Student: A lone loop asparagine stands out in an otherwise helical site on this anti-sigma factor antagonist from Streptosporangiales. The binder is a nanobody.

The target sequence is: MDVLEMTRHRHGESIVVSLAGEVDVDNASKVRKCLDEAAESPGSRLVVDLSNLTFIDTTGLGVLVRLLASLRERDGTMSLVAPDGQVLRRLRRTNLAPLFPIFDTLSQALD

The starting nanobody is: QLQLVESGGGLVQAGGSLRLSCTASGFSNYMGWFRQGPGKEREFVASILISIDLTYYADSVKGRFTISRDNAKNTLYLQMNSLKSEDTAVYYCATPRRLRNFGFKPEDFDYWGKGTRVTVSS

Co-folded model of the target and the binder:
């Protein structure tokens, strides 16, 4: 049963990828492919909206970190929308939150 | 102030194996190995983001080297297999002061050990 939905759209200079549901080892490769395609151009400005995500495991967090590293090599940027909740607490507990600009709402990330 | 001490270097024949250790005096979530060969600049070898066990390797060492961590001993390891003469270098462990300086270049790292020498003979 597929518990993950991914959508992509452009907003100004930014590409927004929204993840809803759960990310784990079973679907992390789909997430990686989607994000890689969204950010394939040099200088990409990527916003990953996690506000409708209810769960992410360490495999999913690894996808985000690997993409951040790749974007930095290509002069791109990556920010997250992660309001207070389980996903943000997981980022903090794994000590990964300092890696990313993190916003409470999508409008703040696009501002 | 974080202190890093490498050990385990030595002379080894080509095709052989060697394991390097790095003991840290404090916690860091991101640690790496660099090396400096004769007449060359310090270059990235491998790194690990410890909290999620996420590893990175330079292309030249993929499949031959393995980075790992012993959480109980606060010790970082580099297992080096199938060694080649071009692996001859002084190996350093390193960590950034701030995680948001995450990267793979020497300038992304702030704390460095004194290094351990690895010589690979034919």
């Amino acid at each position: 049963m597929d518990v993950l939905e991914m959508t992509r759209h452009r907003h100004g200079e930014s590409i927004v990828v929204s993840l809803a549901g759960e990310v784990d080892v079973d679907n992390a490769s789909k997430v990686r492919k989607c994000l890689d395609e969204a950010a394939e151009s040099p200088g990409s400005r990527l916003v990953v909206d996690l506000s409708n995500l209810t769960f992410i495991d360490t495999t999913g967090l690894g996808v985000l970190v690997r993409l951040l590293a790749s974007l930095r090599e290509r002069d791109g940027t990556m920010s997250l929308v992660a309001p207070d909740g389980q996903v943000l607490r997981r980022l903090r507990r794994t000590n990964l939150a300092p890696l990313f600009p993190i916003f409470d709402t999508l409008s703040q990330a696009l501002d | 102030q974080l202190q890093l001490v490498e050990s385990g270097g030595g002379l080894v024949q080509a095709g052989g194996s060697l394991r390097l250790s790095c003991t840290a005096s404090g916690f860091s979530n991101y640690m790496g190995w660099f090396r400096q060969g004769p007449g060359k600049e310090r270059e990235f070898v491998a790194s690990i983001l410890i909290s999620i066990d996420l590893t990175y390797y330079a292309d030249s060492v993929k499949g031959r080297f393995t980075i790992s961590r012993d959480n109980a001993k606060n010790t970082l390891y580099l297992q080096m297999n199938s060694l080649k003469s071009e692996d001859t270098a002084v190996y350093y462990c390193a960590t950034p002061r701030r995680l948001r300086n995450f990267g793979f270049k020497p300038e992304d790292f702030d704390y460095w050990g004194k290094g351990t020498r690895v010589t690979v003979s034919s």

How do they meet?

Tutor: Every structure and outcome here is a computer prediction of binding, and nothing is measured. Numbering runs sequentially along each chain, with no antibody scheme.

Your asparagine is target Asn95, and binder Asn29 hydrogen-bonds to its backbone and that of Thr94. Binder Ile52 lies against target Thr58, Leu61, Thr94 and Leu96, while the backbone of binder Thr55 bonds to target Arg66. Each chain has a Leu99, and they touch each other. Every trial is compared with the reference, the best design so far.

Student: The first trial is Ser51His + Arg100Glu. Binder Ser51 rests on target Thr94 and bonds to its backbone, while Arg100 grazes target Arg72 and Pro98. What happens?

Tutor: The pair ranks lower. There is no reliable bound structure to inspect. Histidine may be too bulky beside Thr94, but the charge reversal could also contribute.

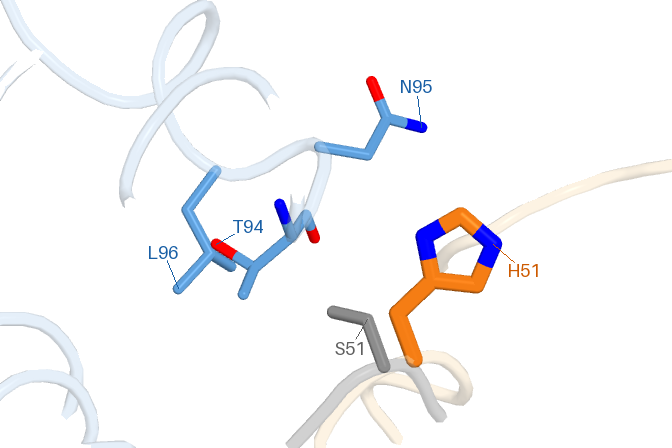
Ser51His is shown with the old side chain gray, the new one orange, and target Thr94, Asn95 and Leu96 blue. These views use one predicted model apiece and draw its polar contacts as dashes; only those that persist from model to model count as bonds in the text.

Student: What about Leu54Tyr? That leucine sits against target Val65 and Arg66.

Tutor: It is predicted to bind worse, and the tyrosine's placement is uncertain. A long, rigid ring may fit this helix surface less well than leucine.

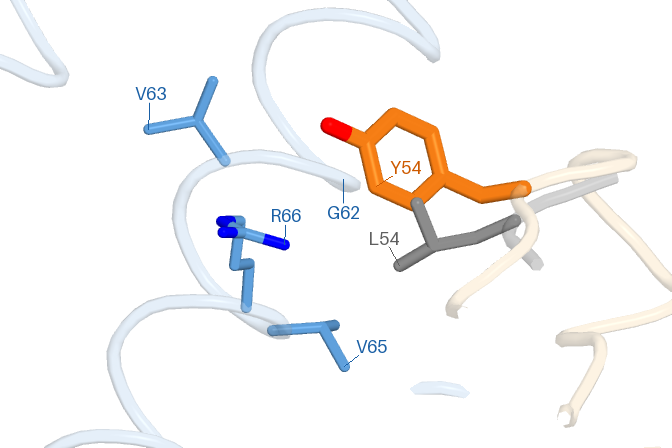
Leu54Tyr appears beside target Gly62, Val65 and Arg66.

Student: And Leu54Ile + Arg100Asn, replacing that same leucine and the arginine near target Arg72 and Pro98?

Tutor: This comes out behind in the prediction, with no dependable contacts to read. Isoleucine branches closer to the backbone than leucine, so shape may matter, though the mutations are not separated.

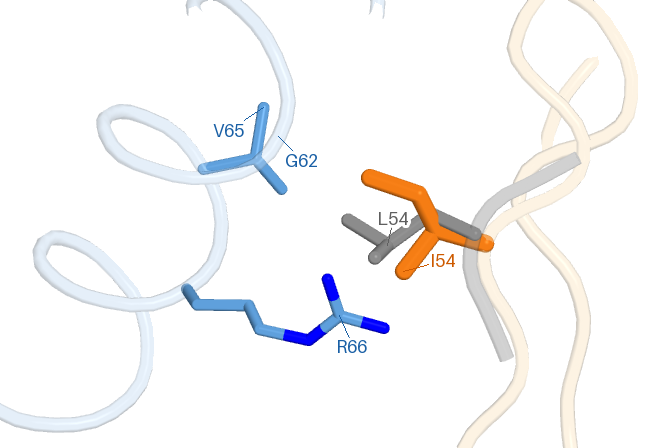
Leu54Ile is drawn with target Gly62, Val65 and Arg66.

Student: Binder Phe102 contacts target Val65, Ala69 and Leu99, and its backbone bonds to Arg72. How does Phe102Leu fare?

Tutor: It ranks about level, so the starting design remains the reference. Leucine keeps target Val65 and Leu99, and binder Asn101 now supplies a hydrogen bond to Arg72. The losses and gains plausibly cancel.

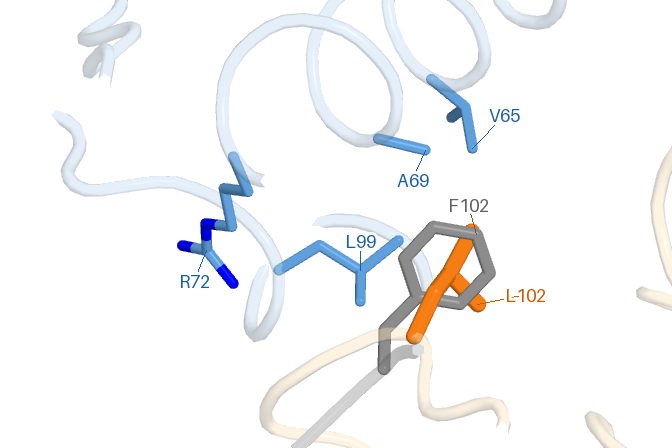
Phe102Leu is shown among target Val65, Ala69, Arg72 and Leu99.

Student: What does Phe27Arg do, given that the phenylalanine only brushes target Asn95?

Tutor: It is computed to be unfavorable. Arginine finds no lasting partner on the target. So faint a lost contact explains little, though the ring might support the binder's own loop.

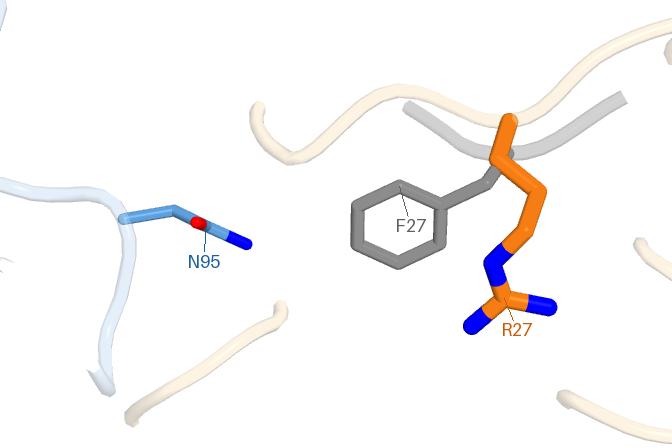
Phe27Arg is drawn with target Asn95.

Student: Next is Ser51Thr + Asn101Val. The serine bonds to the backbone of target Thr94, and the asparagine has no stable contact.

Tutor: The modelled interface improves, and both mutations enter the reference. Thr51 keeps the bond and the packing, Val101 meets target Arg72, and binder Tyr56 gains target Ala69. The added nonpolar contact may help, but this trial cannot credit either mutation alone.

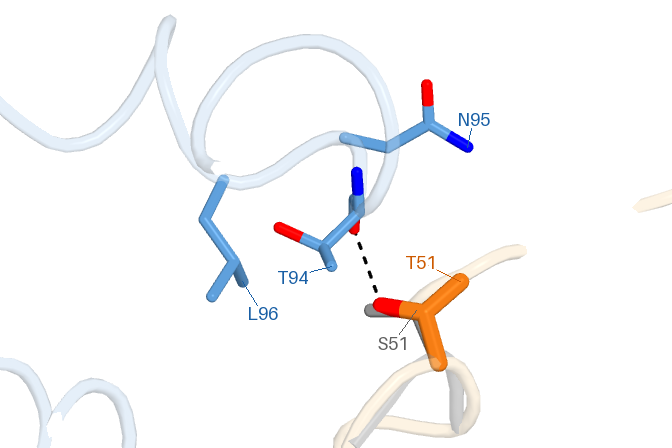
Ser51Thr appears beside target Thr94, Asn95 and Leu96.

Student: Binder Phe102 now lies on target Val65 and Ala69. What about Phe102Trp?

Tutor: It ranks far lower, and no convincing bound arrangement emerges. The space against this helix is probably too tight for tryptophan's double ring.

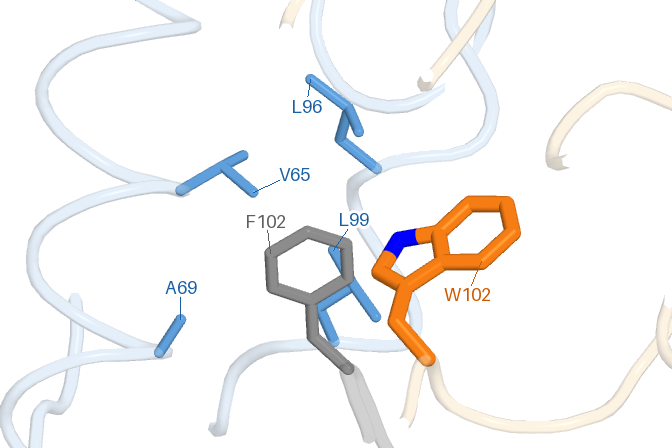
Phe102Trp is shown with target Val65, Ala69, Leu96 and Leu99.

Student: Then comes Tyr56Phe + Arg98Asn. The tyrosine touches target Arg66 and Ala69 and bonds to the Arg66 backbone, while binder Arg98 has no regular partner.

Tutor: This comes out ahead in the prediction and becomes the reference. Phe56 only skims target Val65, Arg66 and Ala69, Asn98 makes no lasting contact, and binder Val101 loses its packing on Arg72. These thinner contacts do not explain the gain, and either mutation could be responsible.

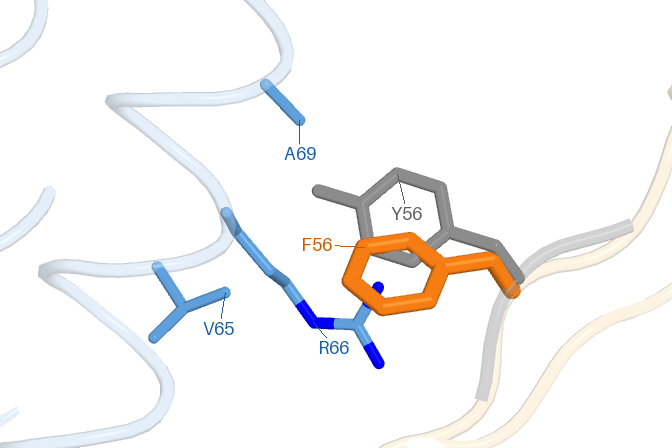
Tyr56Phe is drawn beside target Val65, Arg66 and Ala69.

Student: Binder Leu49 nestles against target Val65 and Leu96. How does Leu49Asn compare?

Tutor: It is predicted to bind far worse. The complex is too uncertain to describe, but a likely reason is that a polar amide gives up water without finding partners on those hydrophobic side chains.

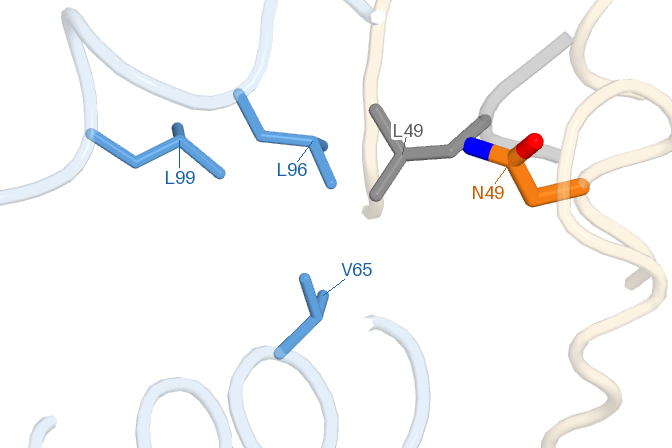
Leu49Asn appears with target Val65, Leu96 and Leu99.

Student: What of Phe56Trp + Phe104Gly? Phe56 lightly touches target Val65, Arg66 and Ala69, and Phe104 rests on Ala69.

Tutor: The modelled interface deteriorates. Trp56 packs against Val65, and binder Leu99 and Phe102 gain target Pro98 and Leu68, respectively. However, Gly104 has no stable contact, and Phe102 loses its backbone bond to Arg72. Removing the ring at 104 may outweigh the gains, although tryptophan could share the blame.

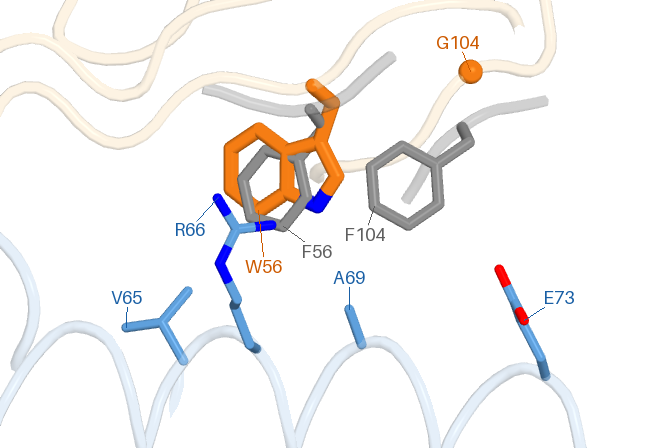
Phe56Trp + Phe104Gly is shown with target Val65, Arg66, Ala69 and Glu73.

Student: Binder Arg100 just reaches target Arg72 and Pro98. What happens with Arg100Lys?

Tutor: The ranking hardly moves, and arginine stays. Lysine grazes only Pro98, which suggests that the faint Arg72 contact contributes little.

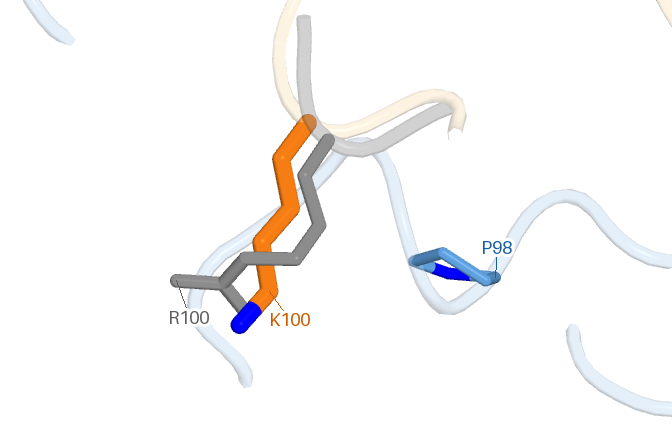
Arg100Lys is drawn near target Pro98.

Student: And Arg100Tyr, starting from those same light contacts?

Tutor: It is computed to be roughly neutral and is not kept. Tyrosine brushes target Arg72 and Pro98 much as arginine does, so this peripheral position seems not to need a positive charge.

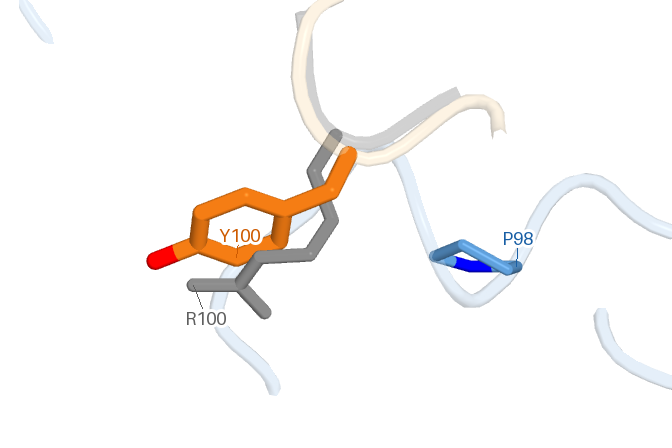
Arg100Tyr is shown near target Pro98.

Student: Thr51Ser restores the original residue, where threonine touches target Thr94 and bonds to its backbone. How does it rank?

Tutor: About the same, so Thr51 remains. Serine makes the same bond and contact. The extra methyl group appears to add little in this background, and the hydroxyl they share is probably what counts.

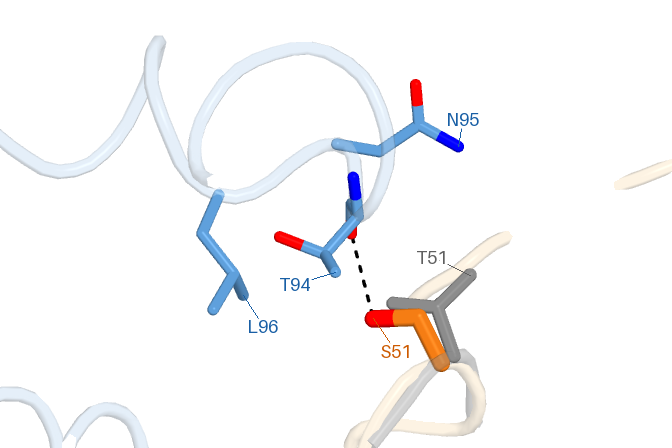
Thr51Ser appears with target Thr94, Asn95 and Leu96.

Student: Binder Val101 now only skims target Arg72. What does Val101Phe do?

Tutor: Predicted binding is essentially unchanged, and valine is retained. Phenylalanine also skims Arg72, so its additional surface apparently goes unused.

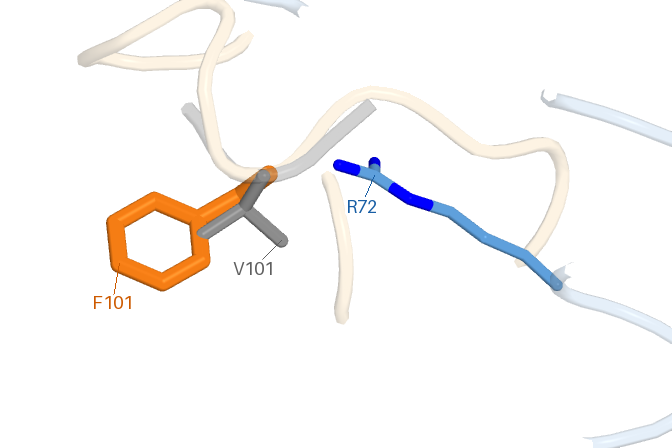
Val101Phe is drawn beside target Arg72.

Student: Phe102Leu comes up again on the current reference. The phenylalanine contacts target Val65, Ala69 and Leu99, with a backbone bond to Arg72.

Tutor: This time it ranks higher and is carried forward. Leucine touches those same residues only lightly, so the contacts offer no clear explanation. A smaller side chain might let the binder settle more comfortably, which would fit the tryptophan result. Since the same mutation is neutral in the starting design, its benefit seems to depend on the other changes.

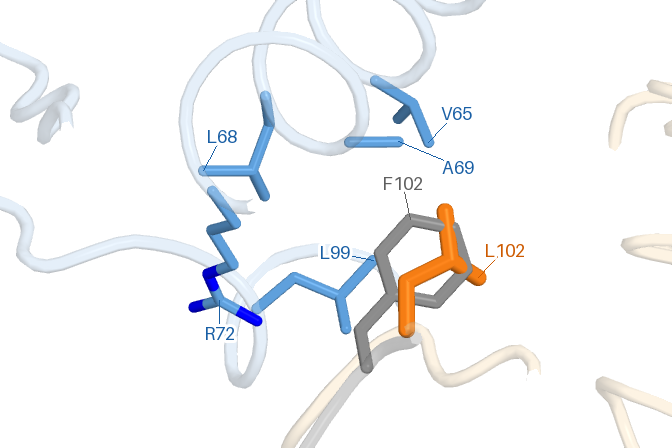
Phe102Leu is shown among target Val65, Leu68, Ala69, Arg72 and Leu99.

Student: How about Leu49Asp, at the leucine lying on target Val65 and Leu96?

Tutor: It is computed to be strongly unfavorable. Aspartate scarcely reaches Leu96, and binder Ile52 loses target Thr94, although binder Leu102 gains packing on Val65 and Ala69. Placing a charge against this hydrophobic patch is probably costly.

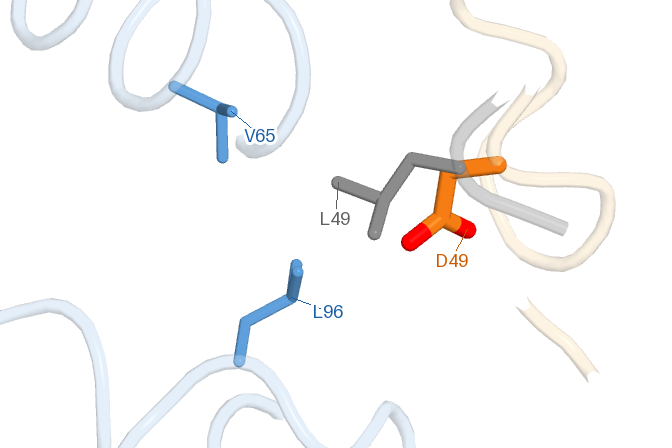
Leu49Asp appears beside target Val65 and Leu96.

Student: And Leu49Tyr + Leu54His? Leu49 contacts target Val65 and Leu96, while Leu54 now sits on target Gly62 and Val65.

Tutor: The pair comes out far behind in the prediction. Tyr49 bonds to the backbone of target Asn95 and packs against target Leu96 and Leu99, while His54 keeps only Gly62. Elsewhere, binder Asn29 gains a bond to Asn95, and binder Ile52 and Phe56 gain Val65. Both mutated positions lose Val65, however, and the new contacts may be poor substitutes for that leucine packing. Neither mutation is isolated here.

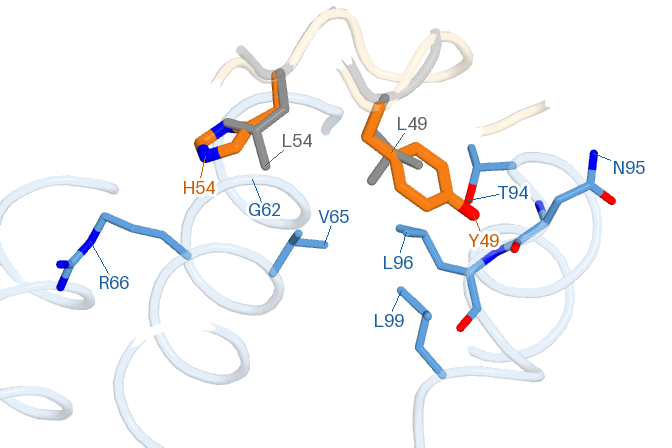
Leu49Tyr + Leu54His is drawn with target Gly62, Val65, Asn95, Leu96 and Leu99.

Student: What about Thr51Arg + Ile52Ala? The threonine bonds to the backbone of target Thr94, and the isoleucine touches Thr58, Leu61, Thr94 and Leu96.

Tutor: It ranks lower. Arg51 still touches Thr94 but lacks the hydrogen bond, Ala52 reaches only Leu96, and binder Leu49 loses target Val65. The missing bond and the reduced packing could each contribute.

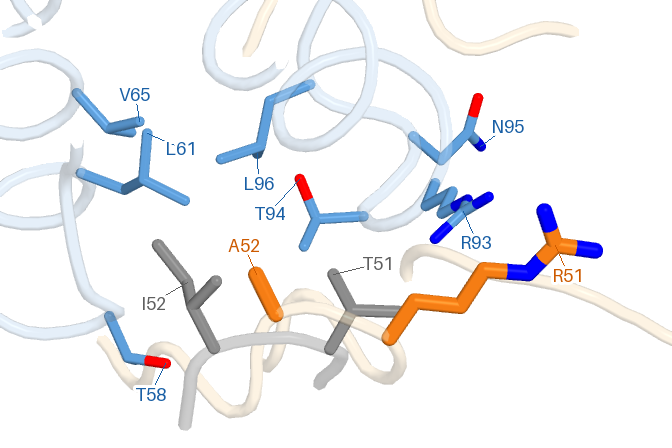
Thr51Arg + Ile52Ala is shown with target Thr58, Leu61, Val65, Thr94 and Leu96.

Student: Which design is best overall?

Tutor: The one carrying Ser51Thr + Tyr56Phe + Arg98Asn + Asn101Val + Phe102Leu. It ranks far higher than the start, and its interface is predicted with moderate confidence.

Its sequence is: QLQLVESGGGLVQAGGSLRLSCTASGFSNYMGWFRQGPGKEREFVASILITIDLTFYADSVKGRFTISRDNAKNTLYLQMNSLKSEDTAVYYCATPRNLRVLGFKPEDFDYWGKGTRVTVSS

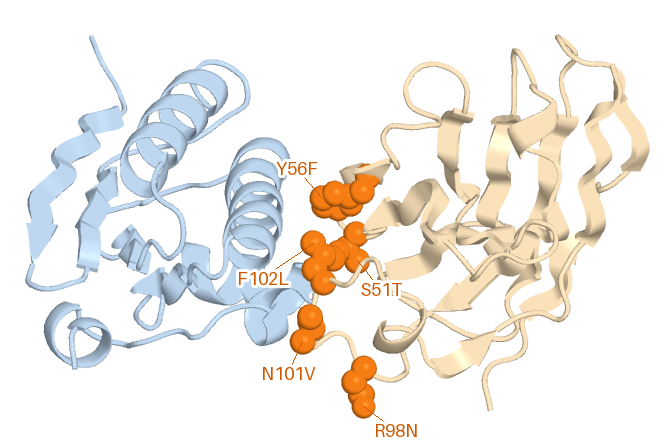
The final complex shows the target in pale blue and the binder in pale orange, with side chains that differ from the start as orange spheres.

Student: So what does this target want from a binder?

Tutor: The predictions favor aliphatic side chains on its hydrophobic patch: binder Leu49 on target Val65 and Leu96, Leu54 on Gly62 and Val65, and Ile52 among Thr58, Leu61, Thr94 and Leu96. Around them, they favor a small hydroxyl residue at binder position 51, serine or threonine, bonding to the Thr94 backbone.

The best model also keeps binder Asn29 bonded to the backbone of target Thr94 and Asn95, the Thr55 backbone and Phe56 ring at target Arg66, Phe104 on target Ala69, and the Leu99 pair in contact, though none of these is tested alone. At binder position 102, leucine matches or beats phenylalanine, while 100 and 101 tolerate some variety.

The predictions argue against polar or charged residues at binder position 49, tyrosine at 54, tryptophan at 102 and arginine at 27. On the weaker evidence of paired mutations, they also discourage shrinking Ile52 or Phe104.